# Walking a minibinder across a DUF2264 protein, one mutation at a time

The target is a DUF2264 domain-containing protein from Bacteroidota, and the sequence shown may be only one domain of it.

Target sequence: MKKCVPIQELDEAMNRMIRHSEFCERMIAPDGTYPAFGRSVTYRTAAFQSLADVALRKKLPSHVSPAQVRCALTAVHRNMYEGNQNFDKDGWLVLGFNGHQPECADGYTSTGSLYMATLSFLPLGLPADDPFWTDAYADWTSKKAWKGGHLHKDYKVEY

Starting binder, 70 residues: LSRSLFRAFVALADDAGDPELADPRADFLRKIRDLSEEFAESGGDDTDEGLARFFAKLDEIVDEYEAARR

The two are predicted to dock like this:
Amino acid sequence: MKKCVPIQELDEAMNRMIRHSEFCERMIAPDGTYPAFGRSVTYRTAAFQSLADVALRKKLPSHVSPAQVRCALTAVHRNMYEGNQNFDKDGWLVLGFNGHQPECADGYTSTGSLYMATLSFLPLGLPADDPFWTDAYADWTSKKAWKGGHLHKDYKVEY
Amino acid sequence: LSRSLFRAFVALADDAGDPELADPRADFLRKIRDLSEEFAESGGDDTDEGLARFFAKLDEIVDEYEAARR
Repeated sequence: MKKCVPIQELDEAMNRMIRHSEFCERMIAPDGTYPAFGRSVTYRTAAFQSLADVALRKKLPSHVSPAQVRCALTAVHRNMYEGNQNFDKDGWLVLGFNGHQPECADGYTSTGSLYMATLSFLPLGLPADDPFWTDAYADWTSKKAWKGGHLHKDYKVEY
Repeated sequence: LSRSLFRAFVALADDAGDPELADPRADFLRKIRDLSEEFAESGGDDTDEGLARFFAKLDEIVDEYEAARR
């Protein structure tokens, strides 16, 4: 008898990833900035891996459209990568968050390992005709909130 | 490295819904998928040299798309 992973365990893992992705999407400010915290800060937009992965899997919750994720990630990517401050002369990411800031990284972190920042680009795996790429611009949650628009109820925070 | 992916992501986002670019966009994403599968099937070469080769090929794919979208 071959073993199968219980469906309940797979659903719980997916639900945790979806909830984490909603948190990440809300962290993107209207100007496309996000807080610089955590031990993995020098991996930059890897912080949005769960959001990108949920979008790639077509598992976004109904109140988070593919277009708003595209637009939020685009804003973050412009802030992080449009300028030259994060790249050395050979096009490798430098240790830091915005520019060369090596003290924010563990002493053994190599610049080559920073490829994890590519994880926010996972939606490039979606076909060109997917709504993620074809739908019109949409504000993401933080942008809606600061405009006074419709704002979906968030999860209860337990202290 | 991430600049090539950034260029691709922004170009696709800016070209949203343009029917004249449907075929170039499909070809571009197919090539990216094929490149990713090639490296996964080879066991993934996660050395600095292997990653440099991967991103050099990605840069070529992005350059071809940028030329096509003009």

The structures and the binding outcomes described here were all computed from predicted interfaces; nothing has been measured in the laboratory.

## Step 1: L1I/V10E

Two mutations were made together in the starting design, L1I in the opening loop and V10E in helix 1. The double mutant was a poorer predicted binder, so the starting design remained the running best. Leu1 had paired backbone to backbone with the target's Gly91 and rested against its Trp92, while Val10 had lain against the target's Arg78. Neither new side chain could be placed reliably by the model. Opposite charges might have been expected to suit Glu10 and Arg78, so simple charge does not explain the drop, and the pair cannot be separated here.

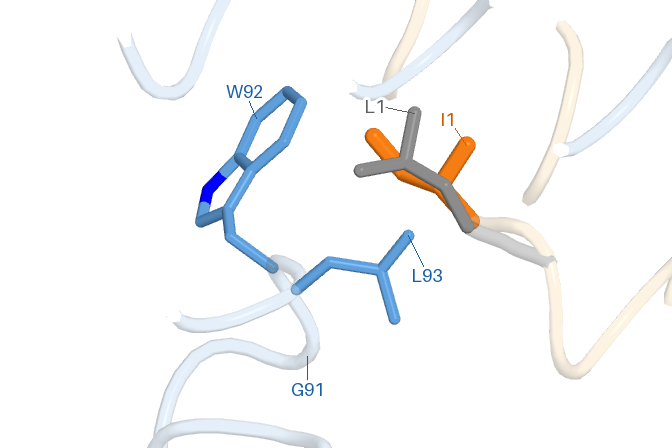
Close-up of L1I, with the old side chain in gray, the new one in orange and the target's Gly91, Trp92 and Leu93 in blue. Throughout, dashed lines are the polar contacts of just the one model drawn; a bond that most other predictions lack is treated as absent in the text.

## Step 2: D48N

The mutation D48N, in helix 3, left predicted affinity about where it was, and the starting design was kept. Asp48 had only grazed the target's Trp92 and Gly112, and Asn48 still made slight contact with Trp92. Away from the mutation, the binder's Leu29 lost its contact with the target's Leu124. Asn is close to Asp in size but carries no charge. Since no charged target partner was seen at this position, losing the charge probably cost little.

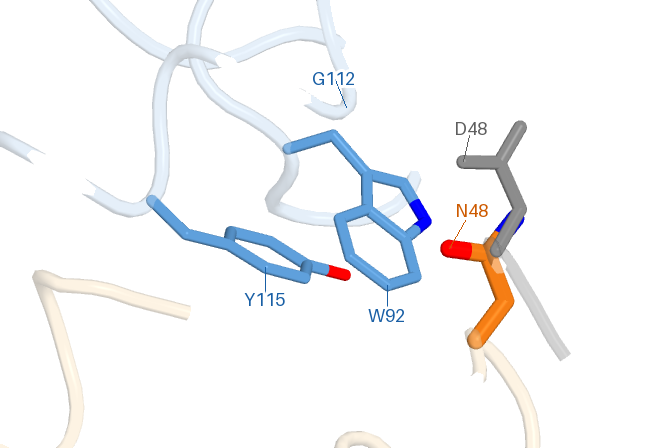
Close-up of D48N beside the target's Trp92, Gly112 and Tyr115.

## Step 3: L29F

With L29F, in helix 2, the design was about as likely to bind as before, by the model, and the mutation was not carried forward. Leu29 had nestled against the target's Leu124, Pro127 and Ala128. Phe29 kept Pro127 and Ala128 but exchanged Leu124 for Trp133. Both side chains are large and oily, which may be why one could stand in for the other on this greasy patch.

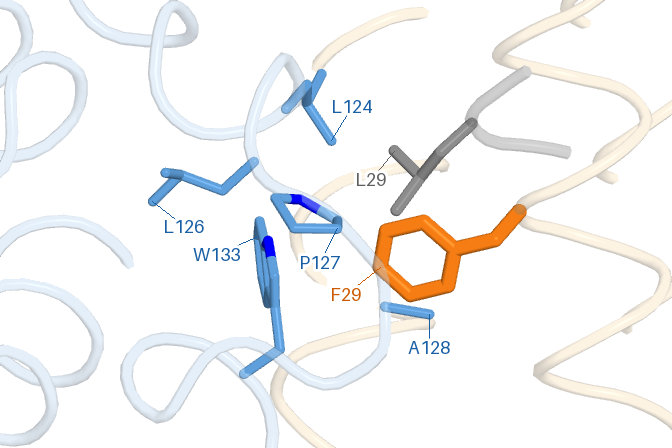
Close-up of L29F near the target's Leu124, Leu126, Pro127, Ala128 and Trp133.

## Step 4: A26V

A26V, also in helix 2, produced a predicted binder on a par with the starting design, which stayed in place. Position 26 brushed the target's Ala128 both before and after. Elsewhere the binder's Gly17 gained a backbone-to-backbone hydrogen bond with the target's Thr134, Arg25 came to rest on Trp133 and Asp48 on Trp92, while Leu29 lost Leu124. Val adds only a little oily bulk, and at such a lightly used spot that probably mattered little.

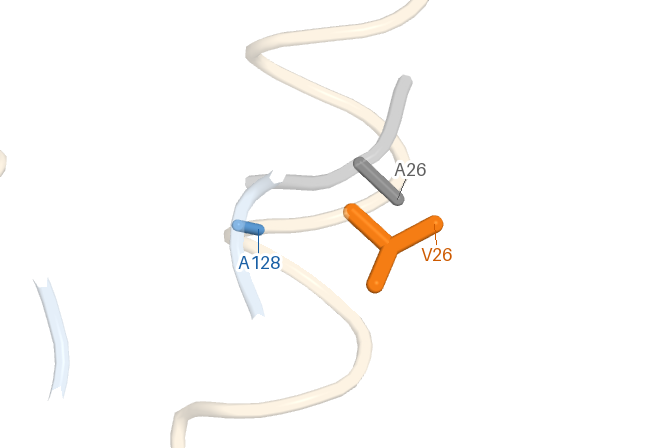
Close-up of A26V and the target's Ala128.

## Step 5: L51I

The next mutation, L51I in helix 3, did not noticeably move predicted affinity, and the starting design was retained. Leu51 had sat against the target's Trp92; Ile51 leaned on Tyr115 instead. The two side chains are equally oily and nearly the same size, and each found an aromatic neighbor, so a similar result is reasonable.

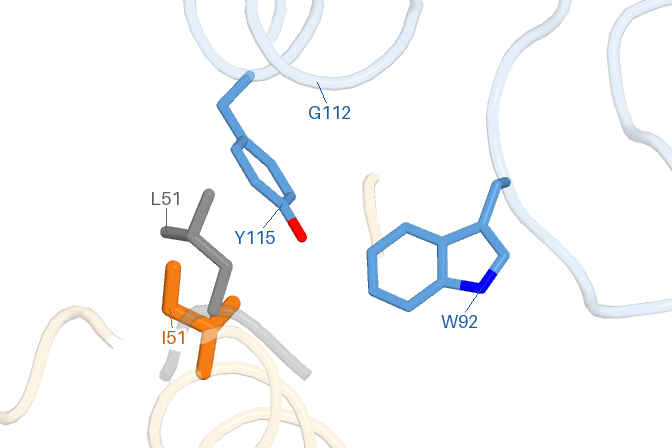
Close-up of L51I with the target's Trp92, Gly112 and Tyr115.

## Step 6: L51V

At the same position, L51V was again neither a better nor a poorer predicted binder to any clear degree, and Leu51 stayed in the running best. This time the shorter Val51 held no lasting contact with the target, so the Trp92 contact was gone, and the binder's Leu29 also lost Leu124. Taken with the previous step, this suggests that the contact made by residue 51 contributed little to the prediction.

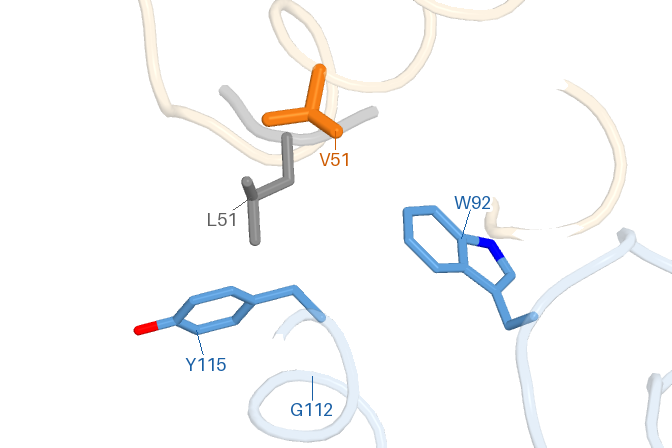
Close-up of L51V with the target's Trp92, Gly112 and Tyr115.

## Step 7: F9T

F9T, in helix 1, was less likely to bind, by the model, and was set aside. Phe9 had been surrounded by the target's Leu73, Thr74, His77, Phe121, Pro123, Leu124, Phe132 and Trp133, a largely oily and aromatic setting. Thr9 could not be positioned with any confidence. Thr is much smaller and partly polar, so it probably could not fill the space that the Phe ring had occupied.

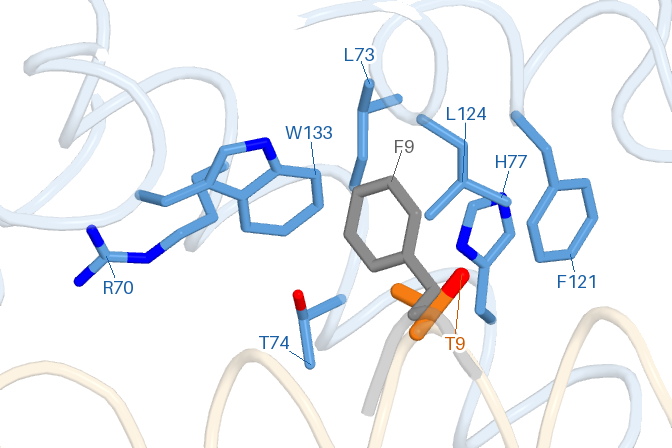
Close-up of F9T among the target's Arg70, Leu73, Thr74, His77, Phe121, Leu124 and Trp133.

## Step 8: R3F

R3F, near the start of helix 1, gave a predicted affinity about equal to that of the starting design, which was kept. The side chain of Arg3 had hydrogen-bonded to the backbone of the target's Gly83 and to Asn84, and had also lain against Phe87. Phe3 gave up both hydrogen bonds and kept Phe87, while the binder's Asp48 gained contact with Trp92. Possibly the aromatic ring's affinity for Phe87 made up for the lost polar contacts.

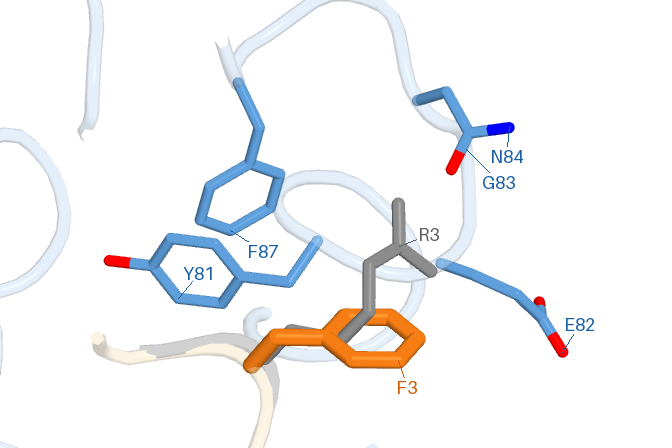
Close-up of R3F near the target's Tyr81, Glu82, Gly83, Asn84 and Phe87.

## Step 9: G17I

G17I, in the loop between helices 1 and 2, was a poorer predicted binder, and Gly17 was retained. Gly17 had made only light contact with the target's Trp133 and Thr134, and the model gave no trustworthy placement for Ile17. Gly has no side chain beyond a hydrogen, whereas Ile is bulky and branched, so the likeliest difficulty is a lack of room where the loop passes the target.

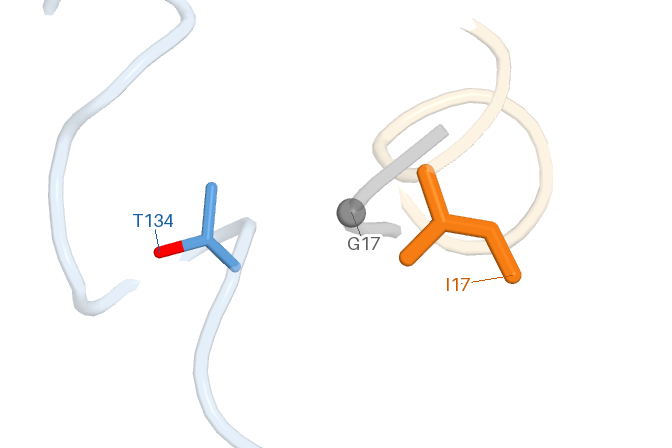
Close-up of G17I and the target's Thr134.

## Step 10: L12F/A26L

Two mutations arrived together again, L12F in helix 1 and A26L in helix 2, and predicted affinity fell. The starting design went on unchanged. Leu12 had rested against the target's Trp133, and Ala26 had just reached Ala128; neither replacement was placed with confidence. Both mutations add bulk, which may have strained the fit. A26V had been neutral alone, but Leu is larger than Val, so the blame cannot be assigned to either position.

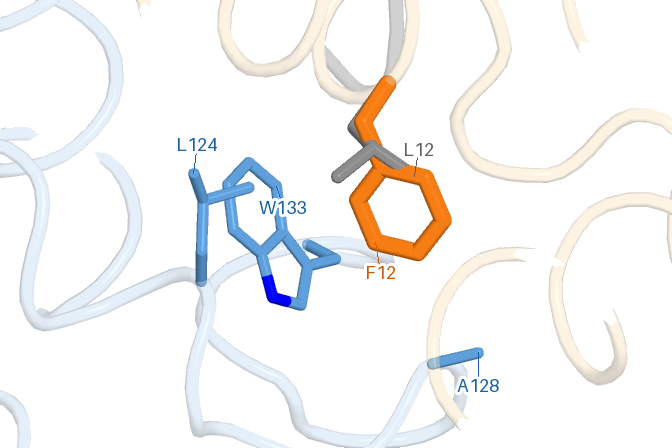
Close-up of L12F with the target's Leu124, Ala128 and Trp133.

## Step 11: A52I

With A52I, in helix 3, the predicted binder was neither clearly improved nor harmed, and Ala52 stayed. Both the old and the new residue lay against the target's Trp92. Ile offers more oily surface than Ala, but the extra size brought no additional target residue into contact, which fits the flat result.

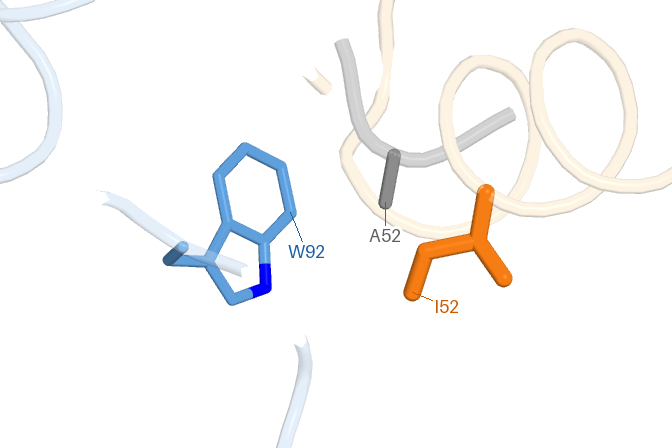
Close-up of A52I against the target's Trp92.

## Step 12: R33H

R33H, in helix 2, was a better predicted binder than the starting design and became the running best, so His33 was carried forward. Arg33 had made no lasting contact with the target. The side chain of His33 hydrogen-bonded to the backbone of the target's Leu124 and sat against Gly125. His is shorter than Arg and can still hydrogen-bond, which may let it settle close to this stretch of the target's backbone.

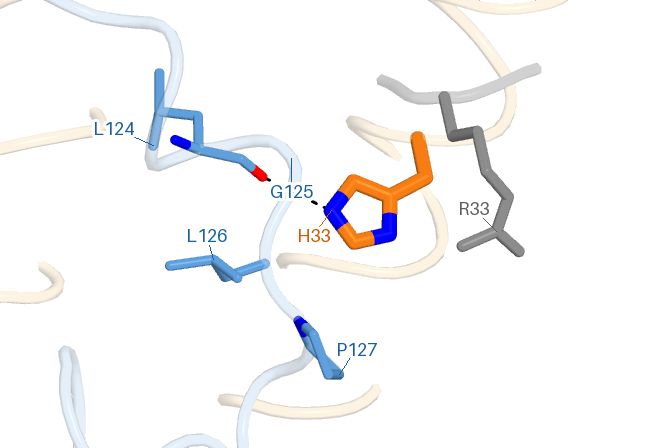
Close-up of R33H near the target's Leu124, Gly125, Leu126 and Pro127.

## Step 13: D45V

Made on the design with His33, D45V in the loop before helix 3 left the likelihood of binding about the same, by the model, and was not kept. Neither Asp45 nor Val45 held a dependable contact with the target. The binder's Arg25 did lose its side-chain hydrogen bond to the backbone of the target's Trp133, with no clear effect on the outcome. A position so little engaged would be expected to tolerate a change from charged to oily.

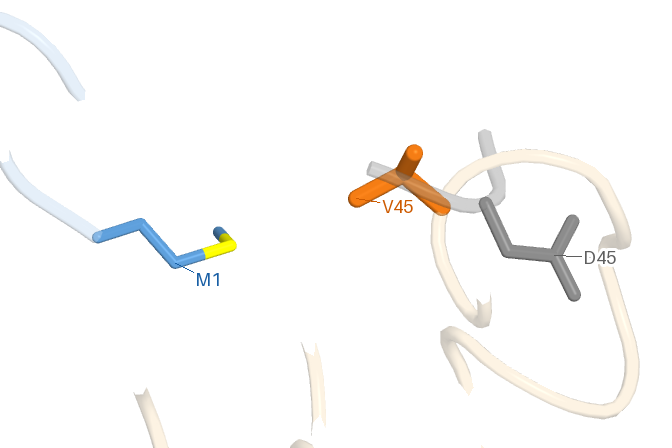
Close-up of D45V with the target's own Met1.

## Step 14: V10I

V10I, in helix 1, matched the running best in predicted affinity without passing it, so Val10 stayed for the moment. Val10 and Ile10 both lay against the target's Arg78. Around them, the binder's Phe9 lost Pro123, Ala13 lost Arg70 and Arg25 lost its hydrogen bond to the backbone of Trp133. Ile is only slightly larger than Val and just as oily, which is consistent with so small a difference.

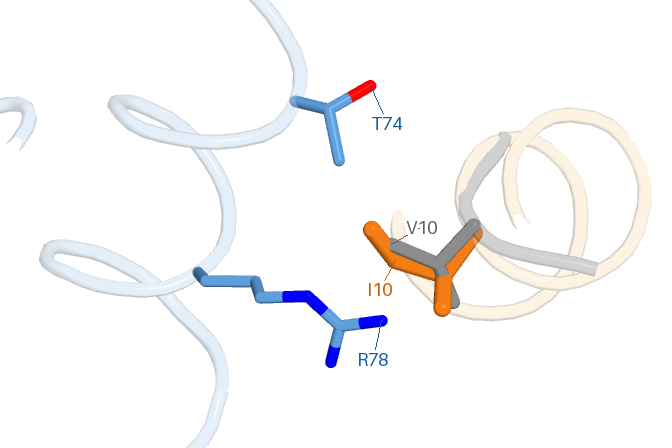
Close-up of V10I and the target's Thr74 and Arg78.

## Step 15: L1M/V10I

The pair L1M/V10I, placed on the design with His33, was a far better predicted binder, and both mutations were carried forward. Leu1 had paired its backbone with the target's Gly91 and touched Trp92; Met1 gave these up and settled against Thr118. Ile10 kept Arg78. Elsewhere, Ser2 lost Tyr81 and Phe9 lost Pro123. V10I alone had just proved neutral on this same background, so the gain seems to need Met1, alone or alongside Ile10. L1M was not tried by itself, and the contacts do not account for so large a rise.

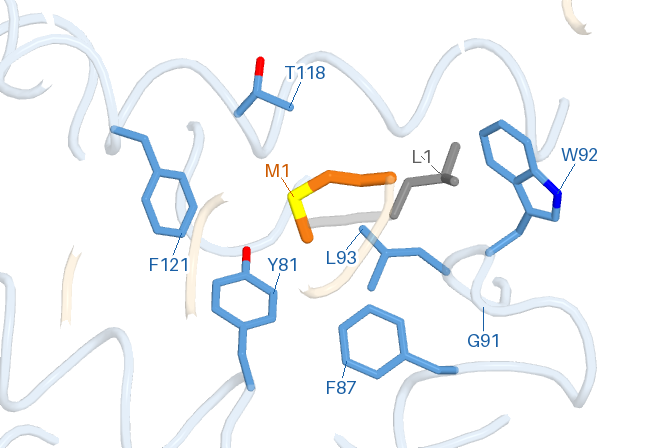
Close-up of L1M with the target's Tyr81, Phe87, Gly91, Trp92, Leu93, Thr118 and Phe121.

## Step 16: H33R

H33R, which restored the original residue in helix 2, made a poorer predicted binder, and His33 was kept. His33 had hydrogen-bonded through its side chain to the backbone of the target's Leu124 and lain against Gly125. Arg33 lost both and merely skimmed Pro127. The exchange had now been modelled in both directions, on two backgrounds, and His came out ahead each time. The longer, charged Arg probably suits this close backbone contact less well.

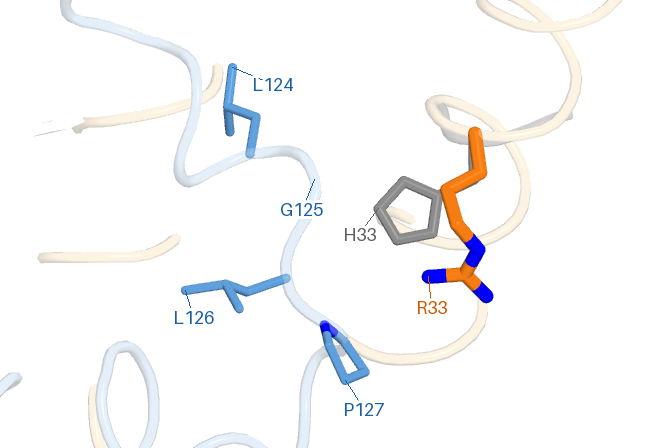
Close-up of H33R near the target's Leu124, Gly125, Leu126 and Pro127.

## Step 17: P24L

P24L, at the beginning of helix 2, raised predicted affinity and was carried forward. Neither Pro24 nor Leu24 had a lasting contact with the target, so any benefit must be indirect. The binder's Met1 gained the target's Ala117 and Phe121, and Phe9 gained Leu124. Against that, Ala13 lost Arg70, Gly17 its backbone hydrogen bond with Thr134, and Arg25 its hydrogen bond to the backbone of Trp133. Pro restricts the backbone in a way Leu does not, so a small shift in the binder is possible, but the contacts do not settle the matter.

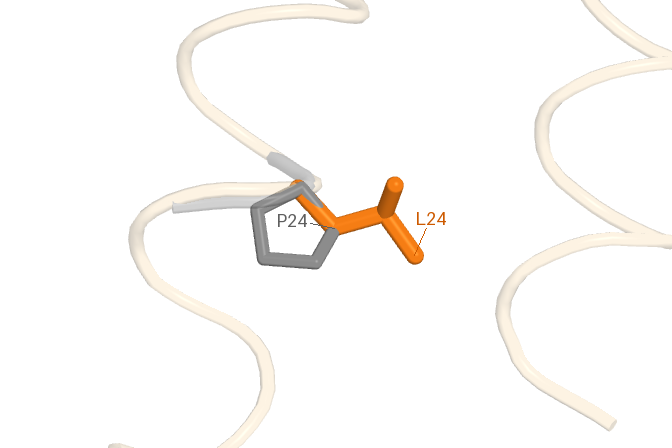
Close-up of P24L, where no target residue lies close enough to be drawn.

## Step 18: I10Y

On the design now carrying Met1, Ile10, Leu24 and His33, I10Y was less likely to bind, by the model, and Ile10 stayed. Tyr10 still lay against the target's Arg78 and added Thr74. Phe9 regained Pro123, Ala13 regained Arg70 and Gly17 its backbone bond with Thr134. But Asp14 lost its salt bridge with Arg78, Met1 lost Phe87 and Ala16 lost Arg70. One plausible reading is that the bulkier Tyr disturbed the Asp14–Arg78 pairing.

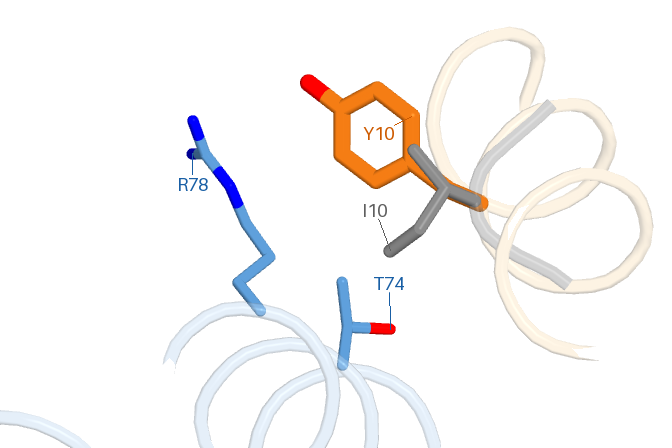
Close-up of I10Y with the target's Thr74 and Arg78.

## Step 19: M1S

M1S, in the opening loop, was about level with the running best in predicted affinity, and Met1 was retained. Met1 had touched the target's Tyr81, Phe87, Leu93, Ala117, Thr118 and Phe121, and its backbone had hydrogen-bonded with that of Leu93. Ser1 kept none of these and rested on Gly91 alone. Ser is small and polar, so the loss of oily contact is unsurprising. That it cost so little is not explained by the contacts, and it warns against judging a residue by how many neighbors it has.

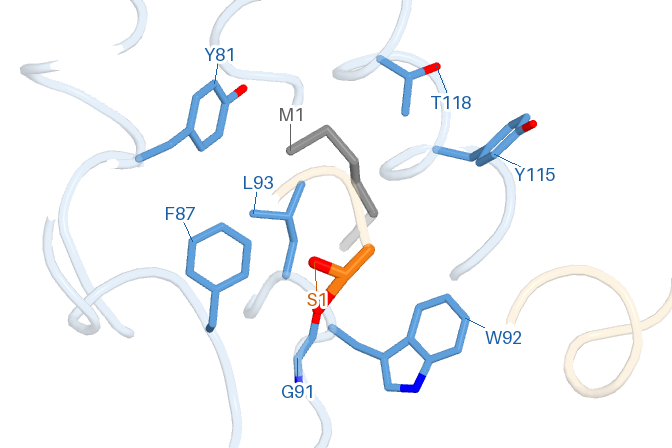
Close-up of M1S near the target's Tyr81, Phe87, Gly91, Trp92, Leu93, Tyr115 and Thr118.

## The overall best design

The overall best was the design reached at step 17, which carries L1M, V10I, P24L and R33H. It was a far better predicted binder than the starting design, and its interface was modelled with confidence.

Best binder: MSRSLFRAFIALADDAGDPELADLRADFLRKIHDLSEEFAESGGDDTDEGLARFFAKLDEIVDEYEAARR

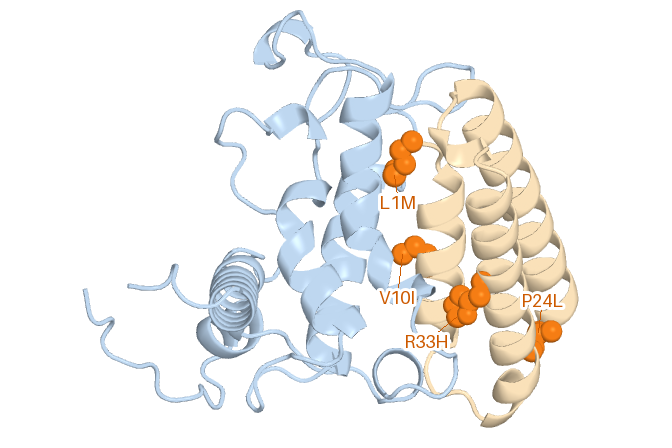
The whole final complex, with the target in pale blue, the binder in pale orange and the mutated side chains Met1, Ile10, Leu24 and His33 as orange spheres.

## What this target wants from a binder

The predictions favor a binder whose first helix presents oily side chains to the target's helices. Phe9 sits at the center of this surface, among Leu73, Thr74, His77, Phe121, Leu124, Phe132 and Trp133. A large aromatic residue suits it, and the small, partly polar Thr did not. Leu5 and Phe6 also make oily contacts there, though neither was mutated.

At position 10, beside the target's Arg78, a medium-sized oily residue is favored. Val and Ile were equivalent when compared directly, and Tyr was poorer. Glu also appeared in a poorer design, but only together with L1I. Asp14 forms a salt bridge with the same Arg78, and it seems sensible to preserve it, although it was never mutated itself.

Position 33 gives the clearest lesson: His, which can reach the backbone of Leu124, was favored over Arg in both directions. At position 24, Leu was favored over Pro, for reasons that appear to be indirect. Gly17 is best left without a bulky side chain, and adding bulk at positions 12 and 26 together is best avoided, though which of the two does the harm is unknown.

Position 1 calls for caution. Met arrived with a large predicted gain, but in company with Ile10, and Ser later did about as well in its place.

Positions 3, 29, 45, 48, 51 and 52 tolerated the single changes tried, so the predictions give little reason to prefer one of those residues over another. Whether any of these designs truly binds remains for experiment to show.